The target was an AMIN domain-containing protein from a Halobacteriovoraceae bacterium; the sequence shown may be one domain of a longer chain. The site posed a mixed chemical problem. Aromatic and aliphatic side chains on neighbouring strands offered greasy surface, but arginines, lysines, aspartates and glutamates were scattered among them. A binder therefore had to bury nonpolar groups while meeting each charge with its opposite. The binder was a 90-residue helical minibinder. All structures and outcomes below were computed by a prediction model, not measured, and may not reflect real binding.

Target sequence: MVAMTRFFTFFFTALFFISSAVAQDLLKERIWKISDRKRSVFLDRGVFHSEANPVQQELKDIRNSYVPSRGYERVVFDFSSAKPPRVYGKISSEEKKVYLDFFNTSIGTSISELKNIKYLKNIDFFTIDEDNISVELFFKDNVSFDVFYLENPGRLVVDVKK

Starting binder sequence: SEEKEILKEILEVADLLVKRIKKRRERRREKLKNGGENAISEEEVEELLEEDEKNGVESAIEFMELKGGKPKDMSLKELEEFVEELKEKL

Structure prediction before any mutation:
């Protein structure tokens, strides 16, 4: 008990020694907070997150399309509320996957079957518990990713290119 | 405090990741039992379960690093204990 308390305290004391400069370096390379502005920078790996949103909502649909003039495939997650849910996500070109955990989100009844258009191979999704869902995107090849959100209504966008 | 808010956010994410690992384990074991022609072997299940656990714990560590921490490597059991301790403290 005492050892666990001191171990816990040690971990979180170290949390405050990592300054903004180190955090900015990590966000530049692997770890970032997504925004409503498309970065037009495609990454091979990293983790991302968004602002908290406590509103319980529904994932209404997942759509994909290929934009030939820009050379990327776009995957869009449509949500029922004006703002997208909090998301924790991980992109990995090496694994050919994107992992998405959506907070305060249930799975809707009208999610379309995805067409095999360009890079996207398969989607697996399931309810984690009554309030939260997990989604995995599987790709045919090593691809790079750009991620951002839109509002009114809430949407998460995953752009994919080789 | 700002420190407390950061810890609450870490708790929220880590708790969800533990739940995701457990739920995916259930789904894989159900596929073993009910897969029919698409059934997977017990060896495949064990490999998938190890991968699921590793992926989930790595995700939790990466989020803690995102928030400025330097967590050590930990097992799923250690991550669960950490989550429970945070729940008690917060």
């Amino acid at each position: 008990m005492v050892a666990m308390t001191r171990f816990f305290t040690f971990f979180f004391t170290a949390l405050f020694f990592i300054s903004s400069a180190v955090a900015q370096d990590l966000l530049k390379e692997r770890i970032w907070k997504i925004s409503d502005r498309k970065r037009s920078v495609f990454l091979d790996r990293g983790v991302f997150h968004s602002e908290a949103n406590p509103v319980q909502q529904e994932l209404k649909d997942i759509r994909n399309s290929y934009v030939p003039s820009r050379g990327y495939e776009r995957v869009v997650f449509d949500f029922s509320s004006a703002k997208p849910p909090r998301v924790y996500g991980k992109i990995s070109s090496e694994e050919k996957k994107v992992y998405l955990d959506f907070f305060n989100t249930s799975i809707g009844t009208s999610i379309s079957e995805l067409k095999n258009i360009k890079y996207l191979k398969n989607i697996d999704f399931f309810t984690i518990d009554e309030d939260n869902i997990s989604v995995e995107l599987f790709f045919k090849d090593n691809v790079s990713f750009d991620v951002f959100y839109l509002e009114n209504p809430g949407r998460l966008v995953v752009d994919v290119k080789k | 405090s700002e420190e407390k808010e950061i810890l609450k956010e870490i708790l929220e994410v880590a708790d969800l990741l533990v739940k995701r690992i457990k739920k995916r384990r259930e789904r894989r074991r159900e596929k073993l039992k009910n897969g029919g022609e698409n059934a997977i072997s017990e060896e495949e299940v064990e490999e998938l379960l190890e991968e699921d656990e590793k992926n989930g714990v790595e995700s939790a560590i990466e989020f803690m690093e995102l928030k400025g921490g330097k967590p050590k490597d930990m097992s799923l059991k250690e991550l669960e204990e950490f989550v429970e301790e945070l729940k008690e403290k917060l």

In the starting model, helix 1 of the binder carried most of the interface. Its E9 and E12 paired with target R86, K19 with D129, R20 with D101, R24 with E136 and R27 with D124, while L16 lay against F103, I128 and N132. Helix 2 placed F63 against target Y88 and L66 against I31 and H49. Helix 3 met the phenylalanine-rich N-terminal helix of the target through F82, E85 and L86. This was the first parent sequence, and each step below compared mutations with the parent sequence of the moment.

### Step 1: I10P

I10->P introduced proline into binder helix 1, at a residue with no lasting contact with the target. The model predicted essentially no change in affinity, and the parent sequence was retained. P10 made no lasting contact either. The binder shifted slightly and the E62 salt bridge with target K90 was lost, but the contacts did not show why the balance was neutral.

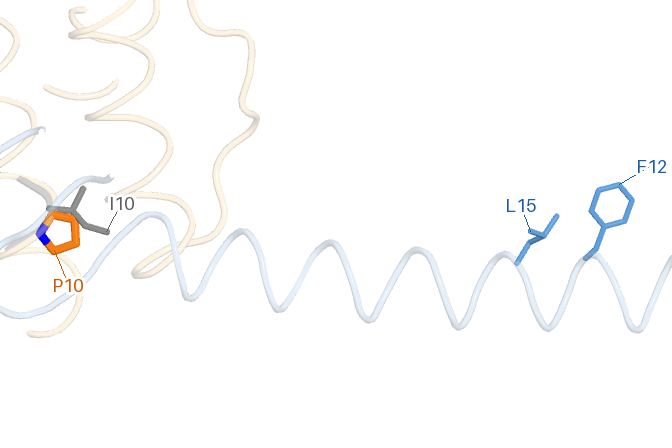
I10->P in close-up, with the old side chain in gray, the new one in orange and target residues F12 and L15 in blue. These views use one predicted model apiece and draw its polar contacts as dashes; the text counts only contacts that most of the models share.

### Step 2: E12Y

E12->Y replaced an acid in helix 1 that formed a salt bridge with target R86 and also touched F103. Predicted affinity was about the same, so the parent sequence stood. Y12 kept the contact with F103 but lost the salt bridge. Aromatic contact may have offset the lost charge pairing.

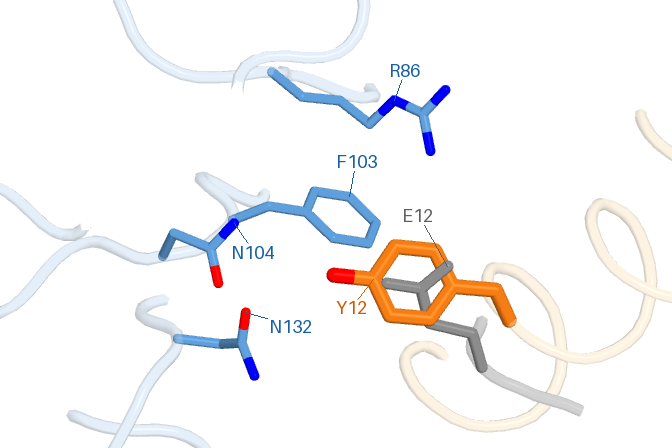
E12->Y beside target residues R86, F103, N104 and N132.

### Step 3: L16M

L16->M exchanged one nonpolar side chain for another in helix 1, where leucine rested against target F103, I128 and N132. The predicted effect was neutral, and the mutation was not carried forward. M16 kept all three contacts and added D101. The similar nonpolar character of the two residues probably explains the small difference.

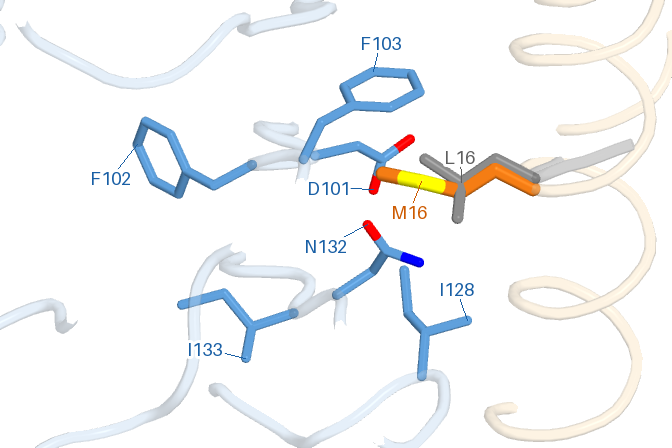
L16->M with target residues D101, F102, F103, I128, N132 and I133.

### Step 4: F82Y+E85V

F82->Y+E85->V altered helix 3 of the binder, where F82 met target F8 and F12 and E85 met M4 and F8. By the model, the double mutant was neither more nor less likely to bind, and the parent sequence was kept. Y82 moved to F11 and L15, whereas V85 had no lasting contact. Elsewhere, binder E65 gained a salt bridge with target R30. These exchanges may have balanced, though the separate effects cannot be known.

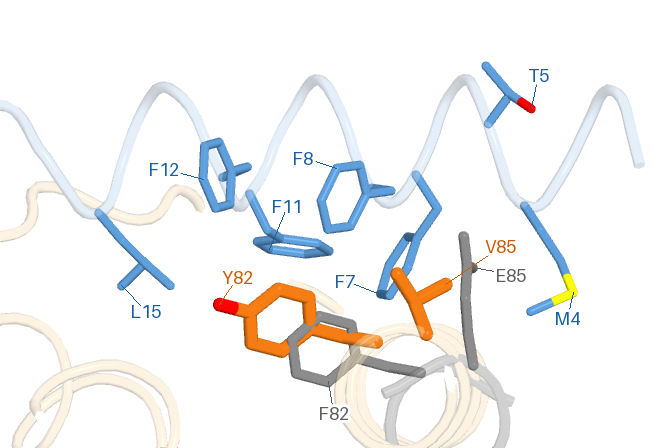
F82->Y+E85->V facing target residues M4, T5, F7, F8, F11, F12 and L15.

### Step 5: K23L

K23->L removed a positive charge from helix 1 at a residue lying against target F126. Predicted affinity barely moved, and the parent sequence remained in place. L23 still touched F126, which suits a nonpolar side chain. Binder V13 gained contact with F103 and K19 with I128, but R20 lost F126 and E62 lost its salt bridge with K90, a mixed exchange consistent with the neutral result.

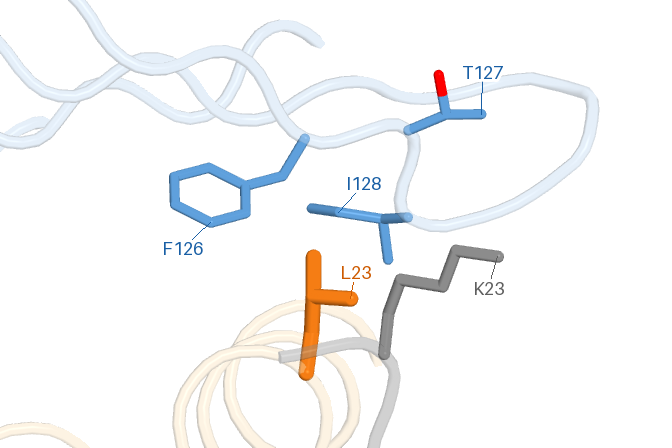
K23->L near target residues F126, T127 and I128.

### Step 6: R27K+E81W

R27->K+E81->W paired a change in helix 1 with one in helix 3. R27 formed a salt bridge with target D124 and lay against F126; E81 made only marginal contact with M4. Predicted affinity decreased, and the pair was set aside. The model did not place the new complex reliably enough to read contacts for K27 or W81. Lysine retains the positive charge, so charge alone does not explain the loss, and neither mutation can be singled out.

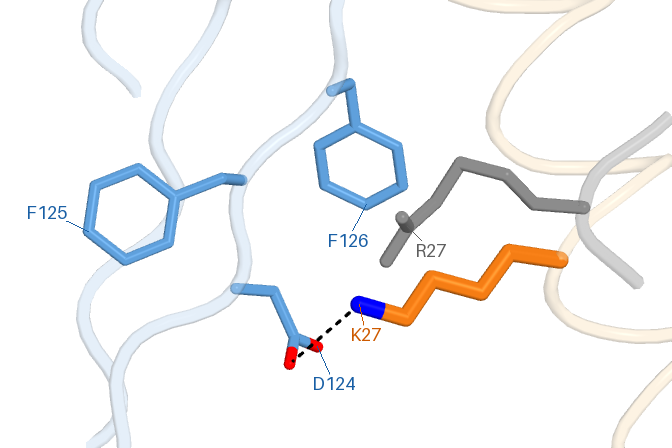
R27->K beside target residues D124, F125 and F126.

### Step 7: K19I

K19->I replaced the helix 1 lysine that formed a salt bridge with target D129. The predicted effect was strongly negative, and the parent sequence was unchanged. No reliable arrangement was predicted for I19. The likely cause was loss of the positive charge, since isoleucine cannot pair with an aspartate.

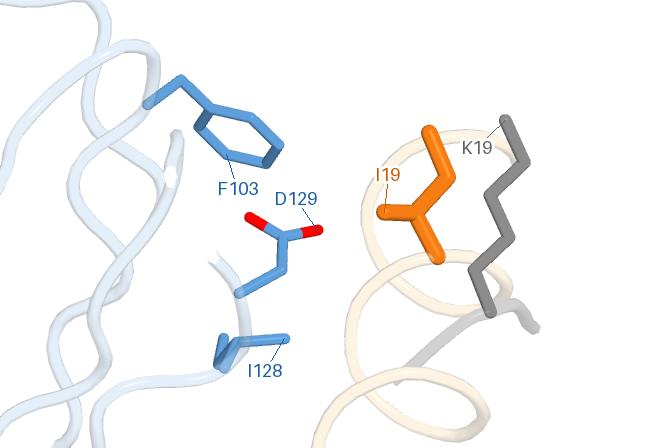
K19->I with target residues F103, I128 and D129.

### Step 8: G69F

G69->F put a large aromatic side chain into the loop after helix 2, where glycine made only marginal contact with target L15 and I18. Predicted affinity increased, and the mutant became the new parent sequence. F69 nevertheless had no lasting contact with the target, and the one new feature, binder R28 lying near the like-charged target K97, would not be expected to help. The contacts do not explain the gain.

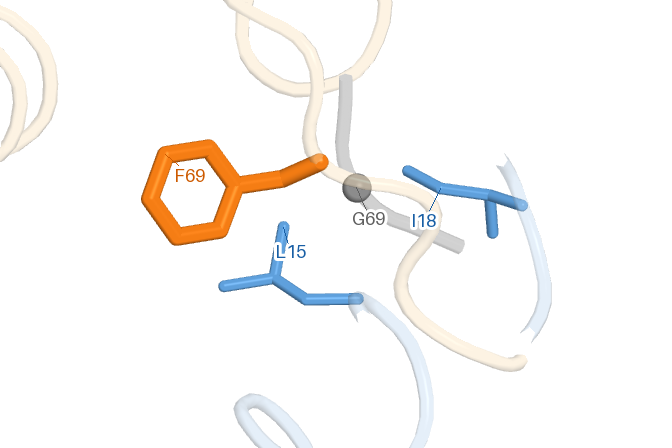
G69->F in the binder loop near target residues L15 and I18.

### Step 9: E62I

E62->I replaced a helix 2 acid that had only marginal contact with target I31 and V47. The model predicted no clear change, so E62 was kept. I62 lay against E29 and I31. Its nonpolar side chain suited I31, but binder D52 also came near the like-charged target E136, which may have offset any benefit.

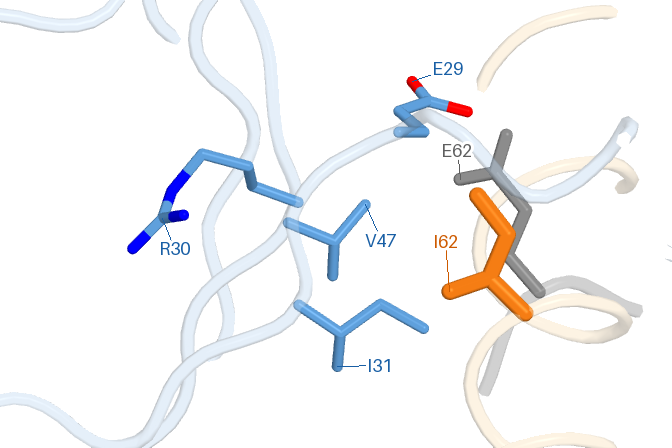
E62->I with target residues E29, R30, I31 and V47.

### Step 10: L16V+E85K

L16->V+E85->K joined a smaller nonpolar residue in helix 1 to a charge reversal in helix 3. L16 touched target F103, I128 and N132, and E85 touched F8. The double mutant was more likely to bind, by the model, and became the parent sequence. V16 kept all three contacts, while K85 had no lasting one. The binder shifted: V13 moved from Y88 to F103, and E12 lost its salt bridge with R86. The gain cannot be assigned to either mutation.

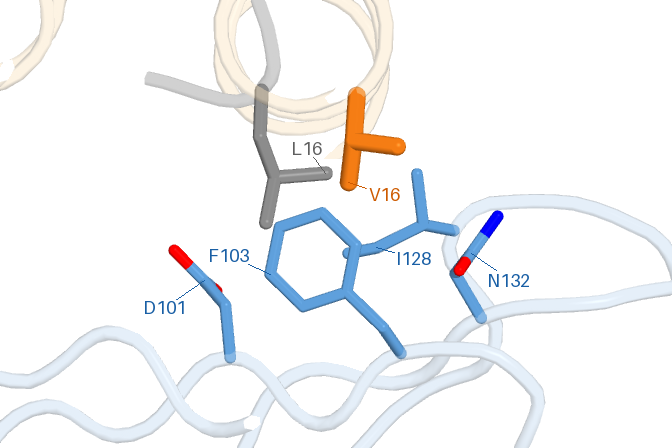
L16->V against target residues D101, F103, I128 and N132.

### Step 11: K72E

K72->E reversed a charge in the loop before helix 3, at a residue with no lasting target contact in this parent sequence. The predicted effect was close to nil, and K72 was retained. E72 made no lasting contact either, and although the binder shifted slightly, the position probably lay too far outside the interface to matter.

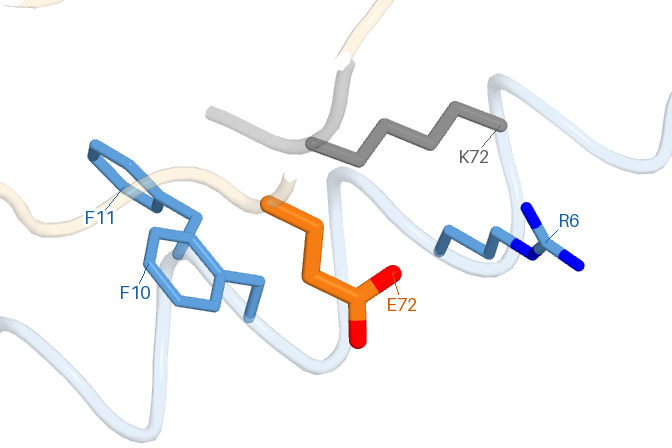
K72->E near target residues R6, F10 and F11.

### Step 12: E9D

E9->D shortened an acidic side chain in helix 1 that lay against target R86 and formed a salt bridge with it. Predicted affinity increased, and D9 entered the parent sequence. D9 kept the salt bridge, and binder E12 regained its own with R86, while V16 lost contact with I128. Two acids now faced one arginine, a plausible source of the gain.

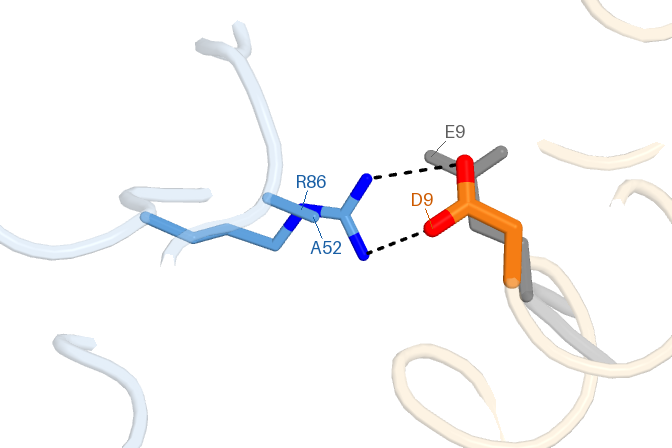
E9->D beside target residues A52 and R86.

### Step 13: D9N

D9->N kept a similar size but removed the negative charge that formed the salt bridge with target R86. The model predicted weaker binding, and D9 was kept. N9 formed a hydrogen bond to R86 instead, and binder E62 lost contact with I31. A neutral amide probably compensated arginine's charge less well than an acid.

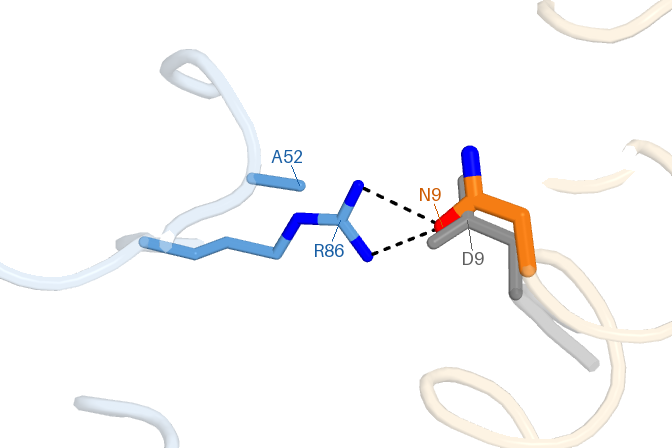
D9->N beside target residues A52 and R86.

### Step 14: E62I

E62->I was repeated in the altered parent sequence, where E62 now formed a salt bridge with target R30 and touched I31. This time predicted affinity increased, and I62 was carried forward. I62 lay against R30 and I31, and V13 regained Y88, although R28 lost a salt bridge with E136. Nonpolar contact with I31 may have outweighed the lost charge pairs; the neutral result in step 9 suggests that the benefit depended on the surrounding sequence.

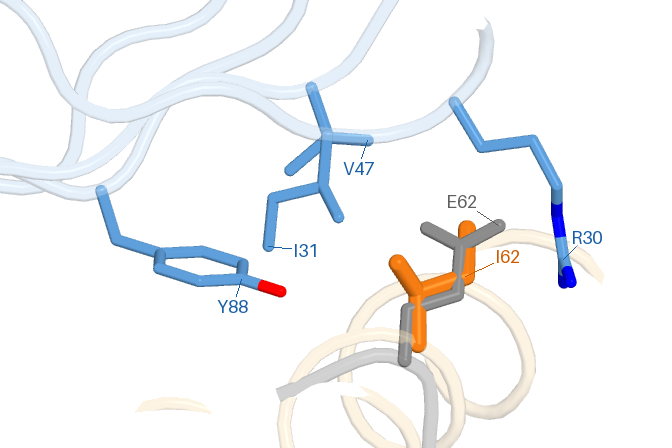
E62->I in the later parent sequence, with target residues R30, I31, V47 and Y88.

### Step 15: R24Q+F63Y

R24->Q+F63->Y changed helices 1 and 2 together. R24 formed a salt bridge with target E136, and F63 lay against Y88. The predicted effect was positive, and both mutations joined the parent sequence. Q24 touched F126 instead of pairing with E136. Y63 kept Y88, added H49 and formed a hydrogen bond to R86, which phenylalanine's side chain could not do. That bond may have contributed, but the two effects were not separated.

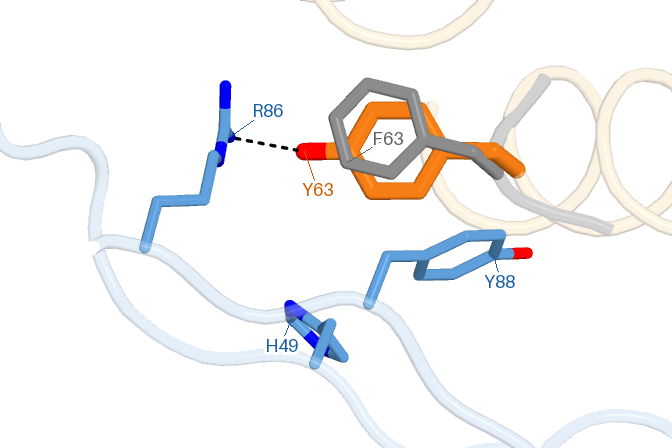
F63->Y near target residues H49, R86 and Y88, with the old binder laid onto the new pose.

### Step 16: D9G+K85E

D9->G+K85->E removed the helix 1 acid paired with target R86 and restored glutamate in helix 3, where K85 had no lasting contact. Predicted affinity decreased sharply, and the parent sequence was kept. G9 touched nothing lastingly, while E85 met F7. E12 lost contact with F103, and V13 with Y88. Loss of the acid at position 9 probably contributed, in line with the weaker D9->N, but the pair leaves the share of each open.

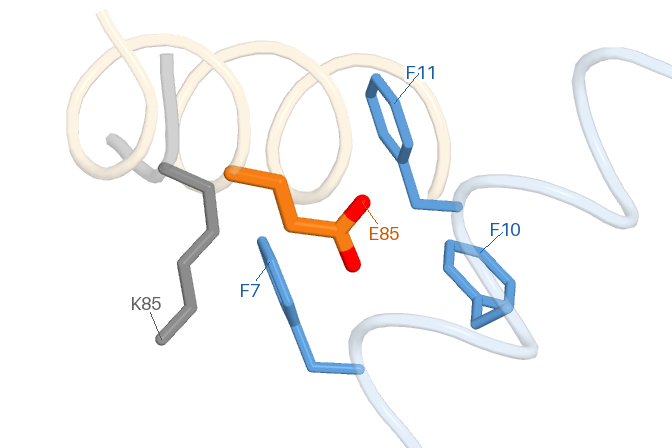
K85->E near target residues F7, F10 and F11.

### Step 17: V16G

V16->G stripped the side chain from a helix 1 residue resting against target F103 and N132. The mutant was far less likely to bind, by the model, and V16 was retained. G16 had no lasting contact, and the binder adopted a different pose. The probable reason was the loss of nonpolar surface against F103.

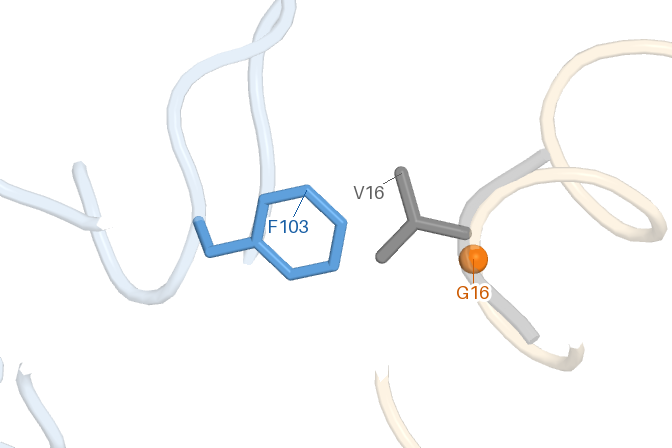
V16->G near target residue F103, with the old binder laid onto the new pose.

### Step 18: S59L+Y63T

S59->L+Y63->T altered two helix 2 residues facing the same strands. The backbone of S59 formed a hydrogen bond to target Y88, which the residue also touched; Y63 met H49 and Y88 and formed a hydrogen bond to R86. The predicted effect was strongly negative, and neither mutation was adopted. L59 moved to V47, and T63 kept only Y88. Loss of the aromatic ring and of both hydrogen bonds may explain the drop, but the pair does not show which mutation mattered more.

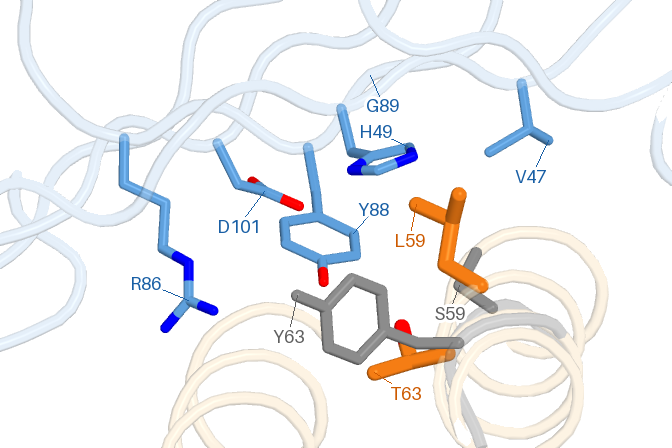
S59->L+Y63->T with target residues V47, H49, R86, Y88, G89 and D101.

The parent sequence after step 15 therefore remained the overall best. It combined E9->D, L16->V, R24->Q, E62->I, F63->Y, G69->F and E85->K, and its predicted affinity was far higher than that of the starting design.

Final binder sequence: SEEKEILKDILEVADVLVKRIKKQRERRREKLKNGGENAISEEEVEELLEEDEKNGVESAIIYMELKGFKPKDMSLKELEEFVEKLKEKL

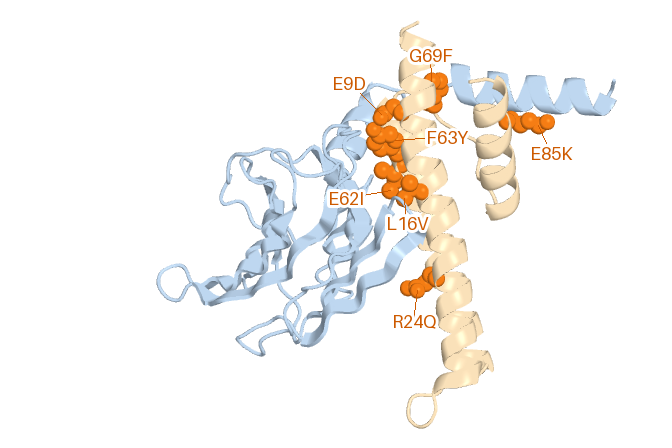
The whole final complex, with the target in pale blue, the binder in pale orange and the side chains that differ from the start as orange spheres.

### What this target wants from a binder

The predictions favored a first helix that met the target's charges with opposite ones. An acid at position 9, facing target R86, was preferred to asparagine, and glycine fared badly there, though alongside K85->E. Position 12 was more tolerant: tyrosine was neutral in the starting design, although the final model used E12 against R86. Lysine at position 19, opposite D129, appeared essential in the one test made. R20 opposite D101 and R27 opposite D124 completed the pattern, but R20 was never tested, and R27 only together with E81->W.

Between these charges, position 16 needed a nonpolar side chain against F103. Leucine, methionine and valine all kept that contact, whereas glycine lost it at great predicted cost. Position 23 accepted lysine or leucine beside F126. On helix 2, isoleucine at position 62 suited I31, but its benefit appeared only in the later parent sequence. The predictions also favored tyrosine at position 63, near H49, Y88 and R86, and a small serine at position 59, though both were judged only in paired mutations.

Changes to avoid, by the model, were those that removed the charges facing R86 or D129, or emptied the nonpolar contact with F103. The gain from phenylalanine at position 69 remained unexplained, and positions 10 and 72 had little predicted influence.